Scientist: How does an antibody hold a surface where small hydrophobic side chains lie among threonines and arginines? It has to cover the nonpolar patches while giving the polar groups partners in place of water. Our target is an oxidoreductase molybdopterin binding domain-containing protein from Actinomycetes.

Its sequence is: MALLGDLARPTRLTVTALRAWPERDMDVSFECATSGVQRHRFRGPLLYDVLVAAGPAFGPAGRRDRLRFLITVTGLDGHLALLSWAEIDPDFCGAPVLLATWADGAPLDGPGPQLVVPQDRCGARHISGISAVRVAAHLPAPAG

The starting antibody Fv is: VH: QITLKESGPTLVKPTQTLTLTCTFSGFSLDTRFVFLSWIRQPPGKALEWLASILKKDLKDYNPSLKSRLTVTKDTSKNQVVLTMTNMDPVDTATYYCARLDQTAFDYWGQGTLVTVSS VL: DIQMTQSPSSLSTSVGDRVTITCRASQDIYNLLAWYQQKPGKAPKLLIYDADKLQSGVASRFSGSGSGTDFTFTISSLQPEDVATYFCQQSQLDPITFGQGTKLEIK

Backbone model:
Amino acid sequence: MALLGDLARPTRLTVTALRAWPERDMDVSFECATSGVQRHRFRGPLLYDVLVAAGPAFGPAGRRDRLRFLITVTGLDGHLALLSWAEIDPDFCGAPVLLATWADGAPLDGPGPQLVVPQDRCGARHISGISAVRVAAHLPAPAG
Amino acid sequence: QITLKESGPTLVKPTQTLTLTCTFSGFSLDTRFVFLSWIRQPPGKALEWLASILKKDLKDYNPSLKSRLTVTKDTSKNQVVLTMTNMDPVDTATYYCARLDQTAFDYWGQGTLVTVSS
Amino acid sequence: DIQMTQSPSSLSTSVGDRVTITCRASQDIYNLLAWYQQKPGKAPKLLIYDADKLQSGVASRFSGSGSGTDFTFTISSLQPEDVATYFCQQSQLDPITFGQGTKLEIK
Repeated sequence: MALLGDLARPTRLTVTALRAWPERDMDVSFECATSGVQRHRFRGPLLYDVLVAAGPAFGPAGRRDRLRFLITVTGLDGHLALLSWAEIDPDFCGAPVLLATWADGAPLDGPGPQLVVPQDRCGARHISGISAVRVAAHLPAPAG
Repeated sequence: QITLKESGPTLVKPTQTLTLTCTFSGFSLDTRFVFLSWIRQPPGKALEWLASILKKDLKDYNPSLKSRLTVTKDTSKNQVVLTMTNMDPVDTATYYCARLDQTAFDYWGQGTLVTVSS
Repeated sequence: DIQMTQSPSSLSTSVGDRVTITCRASQDIYNLLAWYQQKPGKAPKLLIYDADKLQSGVASRFSGSGSGTDFTFTISSLQPEDVATYFCQQSQLDPITFGQGTKLEIK
């Protein structure tokens, strides 16, 4: 999995590397149009903790600069989801989004990490087999 | 100063187990973005990644060789040990210890040639 | 596994010439590509990381470009000490894979 965008340095993270963070167990439910209510147990680090460690290049304006940052998550199959930075930041929404390393009793070393978006009613943002996570300002920081 | 050095036997017989030690200094494996890796190069051929280890005992292996590989770390000696079982003449290569800093191998040992022959 | 295809396999040119080597990945690797120089009997040396970033202490005549699947490595003015084999490497997916190399010689 690649970490890309406005970072001090782009990086790669395997499922093994993600286990270097404190991991959380979480029971998650969501609605699937074809399969009805899905219930799963996931384990993994918070997306926030992983991305903060990668050093996002927020501007000098503090909290205001963070409001313009987006998180793009892309799966190996090309499926894509967006999050705002504020959605996962404890100073704002603080949603406990995970990069799962384990799902329903199975390690994800083969399939790759999965995005877990527990605040969503619909399961469409639960990207499996993540290929990249991009963190970037939507627009350039204002001058001055 | 960052240094890495491979040590171990240079001649191994078929079916024997190879054990190589990487002694490193000038950096820590206690970060989330730095790995110590084993890479080999058969004479005149491309480099092949074998395994990586990071903090504690978190490890990744090349899937094609995983059943034959074990990597361990001795933090008291700043050493990482590669064990490769059931050696064959096709495993003759120069074996490198290298630091993977996020996305690229920025420091390499000098390498050690391991010949597998009767 | 992601295959890395380098072109050309060998190249012979003159001191002062511009050298271009290409590397193609079998699938999207974003910018997670590195270039290495290897001289006979020596370990590889990192020149370029993240497709276009020059490693500290590396001469400015070396550069890289590209993203996705198509990447280019350039030596702006070939020097005698640049005779070596050059490799690309992807780190998007395990196993980490390398190109088979381009052997660079001087006429």

Colleague: Every structure and outcome here comes from prediction, and none is measured. H: and L: mark the binder's heavy and light chains, each numbered sequentially, and target residues have no prefix. Each candidate is made from the running best and compared with it.

Scientist: What does L:Q92L do in CDR-L3?

Colleague: It ranks higher and becomes the running best. Glutamine hydrogen-bonds to the backbone of S131, whereas leucine rests against M1 and A2, a nonpolar stretch of strand that plausibly suits it. Elsewhere, H:K56 gains a hydrogen bond to the A20 backbone, while R9 loses contacts, including its salt bridge with H:D101.

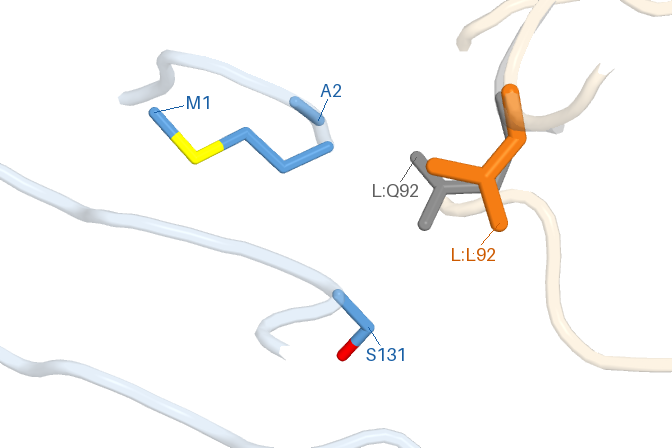
L:Q92L is shown with the old side chain gray, the new one orange, and target residues M1, A2 and S131 blue. Throughout, dashed lines are the polar contacts of just the one model drawn; the discussion ignores those that don't recur across predictions.

Scientist: What about H:R32F in CDR-H1, H:Q102G in CDR-H3 and L:I96V in CDR-L3?

Colleague: The combination is predicted to be helpful, and all three carry forward. Phenylalanine covers A20 and W21 as arginine does, but without a charge. Glycine gives up side-chain contact with R9 and T11, while its backbone hydrogen-bonds to T11 and the R12 backbone. Valine largely withdraws from R12. Either the nonpolar cover or the backbone pairing could help, but neither is isolated.

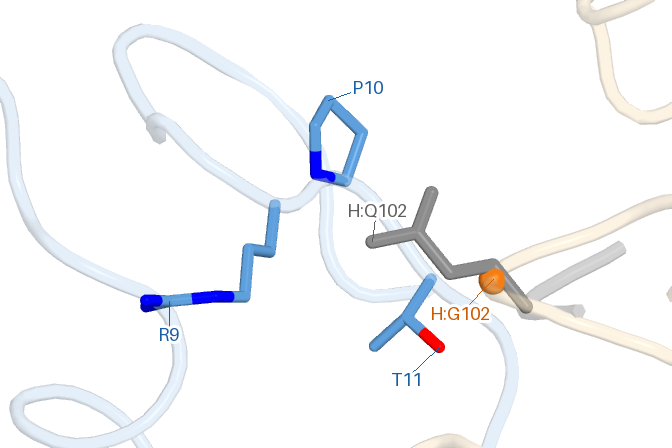
H:Q102G is shown beside target residues R9, P10 and T11.

Scientist: And H:F32Y with H:K55S in CDR-H2?

Colleague: That pair is predicted to be harmless but brings no gain, so the running best stays. Tyrosine keeps the ring contact with A20 and W21, and serine only grazes A20, which lysine lies against. This suggests some tolerance around that part of the helix.

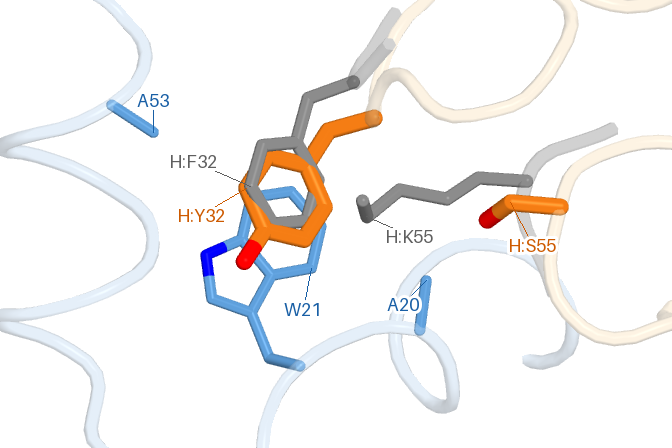
H:F32Y and H:K55S appear with target residues A20, W21 and A53.

Scientist: How does H:F33Y in CDR-H1 fare alongside L:L92I?

Colleague: It ranks far lower. H:F33 sits in a largely nonpolar pocket formed by L13, W21, A53 and A54, with R9 and T11 alongside. Tyrosine keeps most of these neighbors, reaches L3 and hydrogen-bonds to the V50 backbone. Isoleucine exchanges contact with A2 for a backbone bond to M1. Accommodating the hydroxyl may cost more than its bond repays, though either replacement could be responsible.

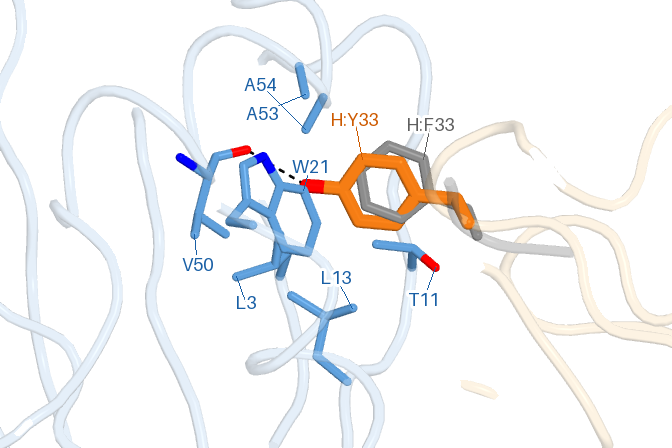
H:F33Y is shown among target residues L3, T11, L13, W21, V50, A53 and A54.

Scientist: Suppose we combine H:L54E in CDR-H2 with L:L92M and L:V96Q.

Colleague: The prediction is that this is very harmful. Glutamate loses leucine's contact with A17 and only brushes A20. Methionine shifts from A2 to S131, and glutamine settles against R12. Giving up nonpolar contacts and placing a charge near alanines are plausible costs, but their shares are unknown.

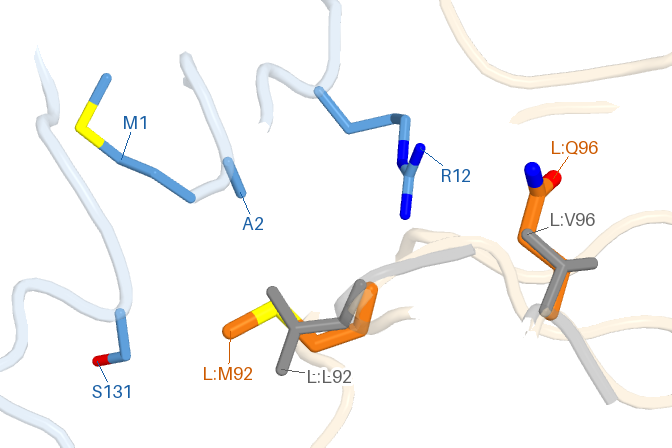
L:L92M and L:V96Q appear with target residues M1, A2, R12 and S131.

Scientist: What happens with L:D94Y alone, in CDR-L3?

Colleague: The candidate ranks far lower. Aspartate forms a salt bridge with R12, while tyrosine lies against R12 and T14 without balancing the charge. H:F35 also loses contact with A17. The likely lesson is that an arginine enclosed by a binder needs a negative partner more than extra cover.

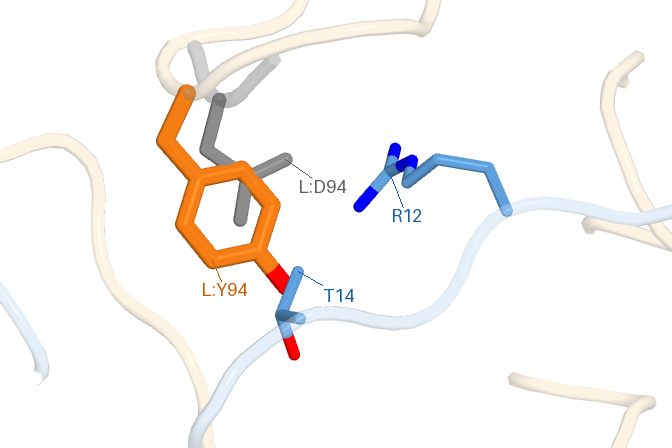
L:D94Y is shown beside target residues R12 and T14.

Scientist: And H:G102R?

Colleague: It ranks about level and is not kept. Arginine preserves glycine's backbone hydrogen bonds to T11 and R12 and adds contact with R9 and T11, while H:F33 loses touch with R9. There seems to be room for a long side chain here, although filling it is not enough for a gain.

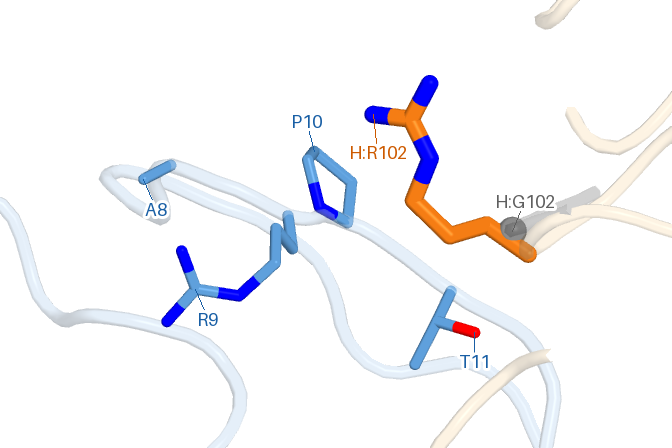
H:G102R appears with target residues A8, R9, P10 and T11.

Scientist: What of H:L54Y and H:K56W in CDR-H2, plus L:S91E in CDR-L3?

Colleague: Together they are predicted to be very harmful. Tyrosine extends from A17 to A20, and tryptophan stays against A20 while adding a bond to its backbone. Glutamate keeps serine's backbone bond to R12 and adds a salt bridge. These contacts look favorable and do not explain the drop.

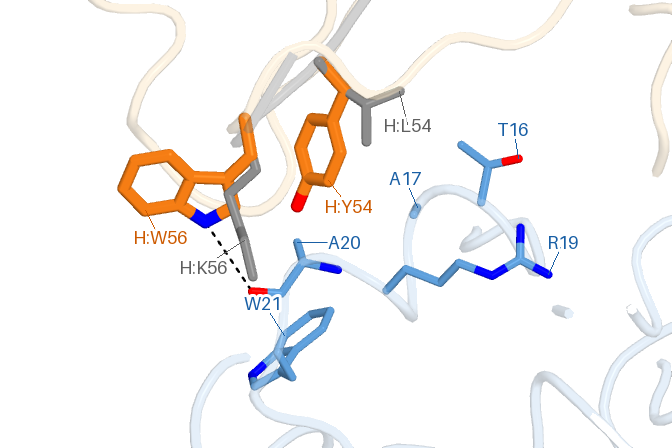
H:L54Y and H:K56W are shown with target residues T16, A17, R19, A20 and W21.

Scientist: How do H:F32L, H:F33V and L:V96Q do together?

Colleague: They rank lower. Leucine still covers A20 and W21, and glutamine meets R12, but valine retains only T11 from the pocket around H:F33. H:F35, H:K55 and H:K56 also lose their contacts with the helix. An underfilled pocket is a reasonable suspect, though this candidate cannot single it out.

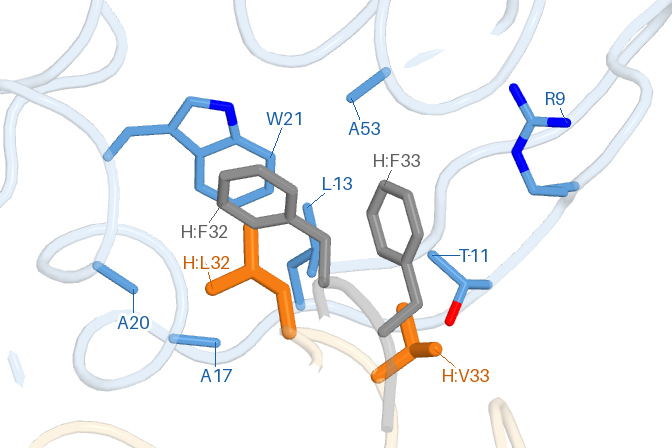
H:F33V and H:F32L appear among target residues R9, T11, L13, A17, A20, W21 and A53.

Scientist: Take H:F33R with H:K55M and H:L58D, the latter two in CDR-H2.

Colleague: That set ranks far lower. Arginine stays by R9 and T11 and bonds to the P10 backbone, leaving the nonpolar part of the pocket. Methionine scarcely reaches A20, and aspartate keeps T16 but loses leucine's contacts with R19 and A20. Charged groups probably substitute poorly for the lost hydrophobic cover.

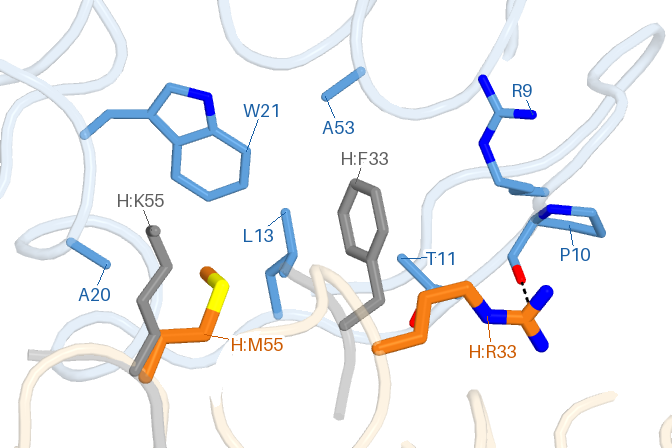
H:F33R and H:K55M are shown with target residues R9, P10, T11, L13, A20, W21 and A53.

Scientist: What about H:F33Y with H:K59H in CDR-H2 and H:G102D?

Colleague: This is predicted to be very harmful. Tyrosine here loses A53 and A54, while histidine, like lysine, only skims T16. Aspartate gains a salt bridge to R9 and a side-chain bond to T11, but glycine's backbone bonds disappear, as does the bond from H:D60 to T14. Both poorer pocket fit and lost backbone pairing may contribute.

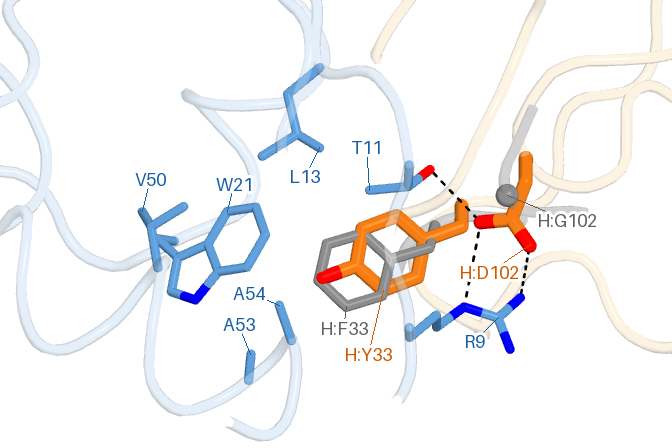
H:F33Y and H:G102D appear with target residues R9, T11, L13, W21, V50, A53 and A54.

Scientist: And H:K56W by itself?

Colleague: It ranks lower. Tryptophan keeps lysine's contact with A20 and adds a hydrogen bond to that backbone, so the contacts offer no clear reason. The loss is smaller than when H:L54Y and L:S91E accompany it, which suggests that at least one of those adds harm.

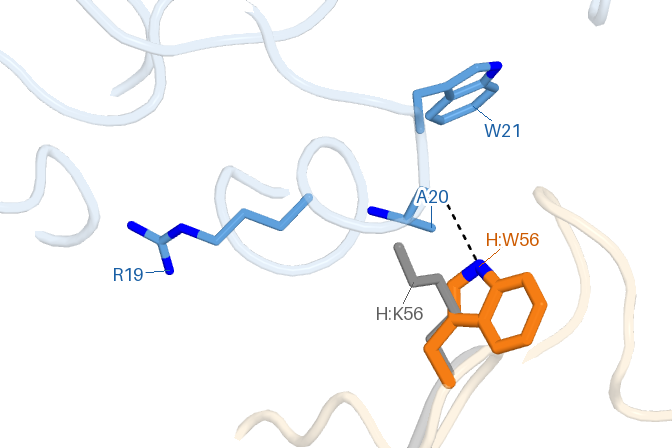
H:K56W is shown beside target residues R19, A20 and W21.

Scientist: Where does H:F33M land when paired with L:Y30P in CDR-L1?

Colleague: Far lower in the ranking. Methionine touches L13, A17 and W21 but gives up R9, T11, A53 and A54. L:Y30 lies across L4, S131 and A132 and hydrogen-bonds to S131, whereas proline hardly reaches even L4. Separate patches each lose an aromatic ring, and either loss could matter.

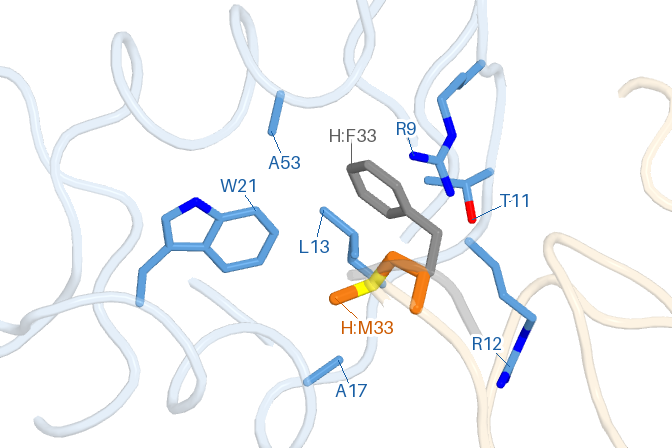
H:F33M appears among target residues R9, T11, R12, L13, A17, W21 and A53.

Scientist: What about H:F33W, H:L58Y and, in CDR-L3, L:L93V?

Colleague: They are predicted to be very harmful as a group. Tryptophan keeps R9, T11 and A53 but misses L13, W21 and A54, perhaps because it is too bulky to seat like phenylalanine. Tyrosine preserves leucine's helix contacts and adds a bond to the R19 backbone. Valine loses already faint contacts with R12 and L76. I suspect the pocket, though its effect is not separated.

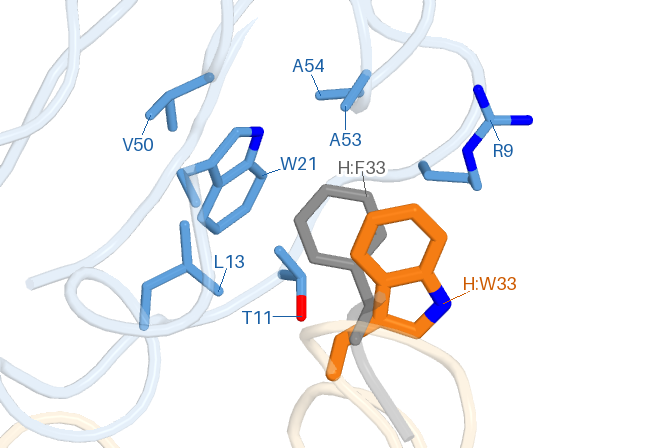
H:F33W is shown among target residues R9, T11, L13, W21, V50, A53 and A54.

Scientist: How does L:L92Y fare alone?

Colleague: It ranks lower. Tyrosine keeps A2 and reaches S131, bonding to its backbone, but L:Y30 loses its close fit against S131 and H:F35 leaves A17. The new ring may compete with L:Y30. Like glutamine at this position, it offers a hydrogen bond and still trails leucine.

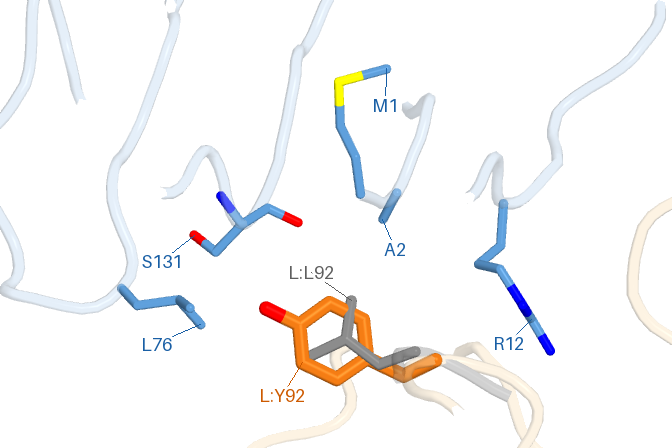
L:L92Y appears with target residues M1, A2, R12, L76 and S131.

Scientist: And L:L92Y together with L:D94E?

Colleague: That candidate ranks far lower. Tyrosine again meets A2 and S131, now without the hydrogen bond. Glutamate retains the R12 salt bridge and presses against R12 and T14. Since the drop exceeds that of L:L92Y alone, the longer acid appears to add harm in this setting. Geometry probably matters here as well as charge.

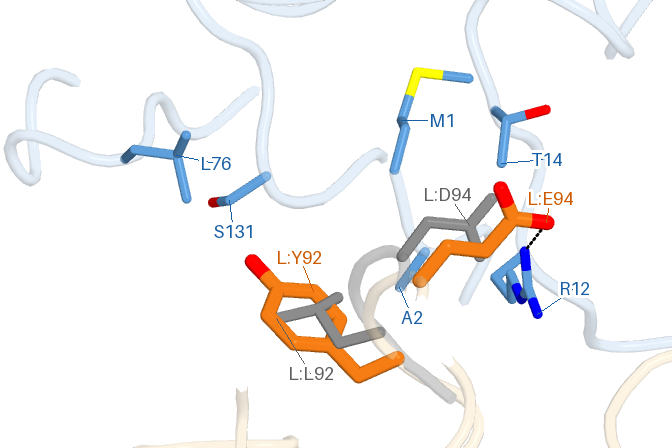
L:L92Y and L:D94E are shown with target residues M1, A2, R12, T14, L76 and S131.

Scientist: What does H:F35E in CDR-H1 do with H:G102Q?

Colleague: The pair ranks higher, and both are kept. Glutamate trades phenylalanine's contact with A17 for a salt bridge to R12, joining L:D94 around that charge. Glutamine restores the starting residue, now with the backbone bonds to T11 and R12 seen for glycine. It also lies along R9 and T11 and bonds to the P10 backbone. Better charge pairing and a closer loop fit could both contribute.

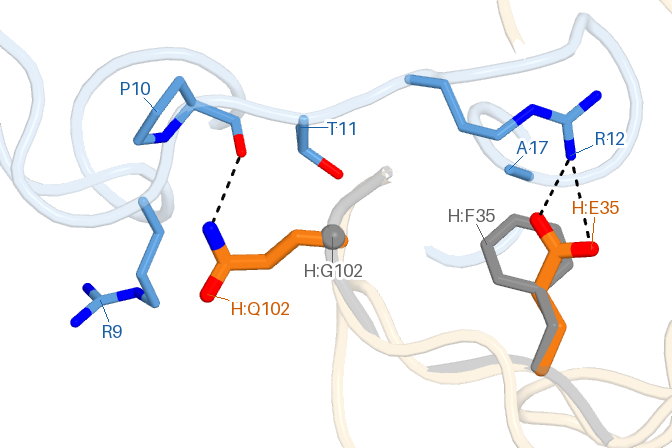
H:G102Q and H:F35E appear with target residues R9, P10, T11, R12 and A17.

Scientist: Which design is best overall?

Colleague: That last candidate, which ranks far higher than the start and has a confidently predicted interface. Its net replacements are H:R32F, H:F35E, L:Q92L and L:I96V.

Its sequence is: VH: QITLKESGPTLVKPTQTLTLTCTFSGFSLDTFFVELSWIRQPPGKALEWLASILKKDLKDYNPSLKSRLTVTKDTSKNQVVLTMTNMDPVDTATYYCARLDQTAFDYWGQGTLVTVSS VL: DIQMTQSPSSLSTSVGDRVTITCRASQDIYNLLAWYQQKPGKAPKLLIYDADKLQSGVASRFSGSGSGTDFTFTISSLQPEDVATYFCQQSLLDPVTFGQGTKLEIK

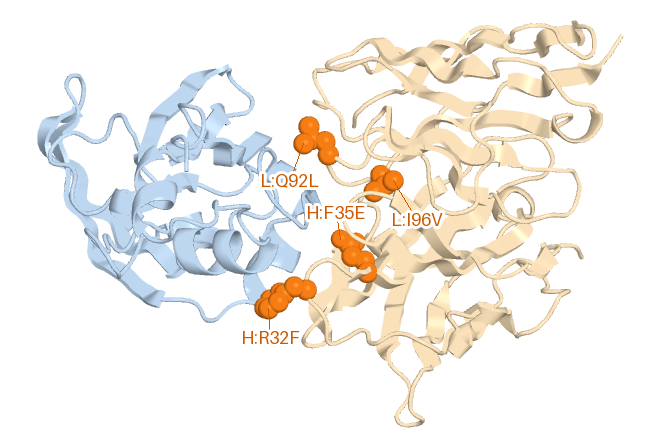
The whole final complex is shown with the target pale blue, the binder pale orange, and side chains that differ from the start as orange spheres.

Scientist: So what does this target want from a binder?

Colleague: The predictions favor acidic partners for R12, with a short aspartate at L:94 and, in the best design, glutamate at H:35. Nearby, they favor an H:102 residue whose backbone pairs with T11 and R12, as glycine, arginine and glutamine all can. H:D60 supplies hydrogen bonds to T14 and T16.

Around that polar center, they favor fitted hydrophobic side chains: phenylalanine at H:33 in the pocket by L13 and W21, an aromatic ring at H:32, and leucines at H:54 and H:58 along the helix. On the light chain, they favor leucine at L:92 against M1 and A2, with L:Y30 covering L4, S131 and A132. Support for keeping H:F33, H:L54, H:L58 and L:Y30 comes only from combined replacements, so their individual weights are uncertain.

They disfavor removing or lengthening the acid at L:94, tryptophan at H:56, tyrosine at L:92, and combinations that alter the pocket phenylalanine or put acids in place of the helix-facing leucines. An added hydrogen bond or salt bridge is no assurance of better predicted binding, so weigh each against the fit it may disturb.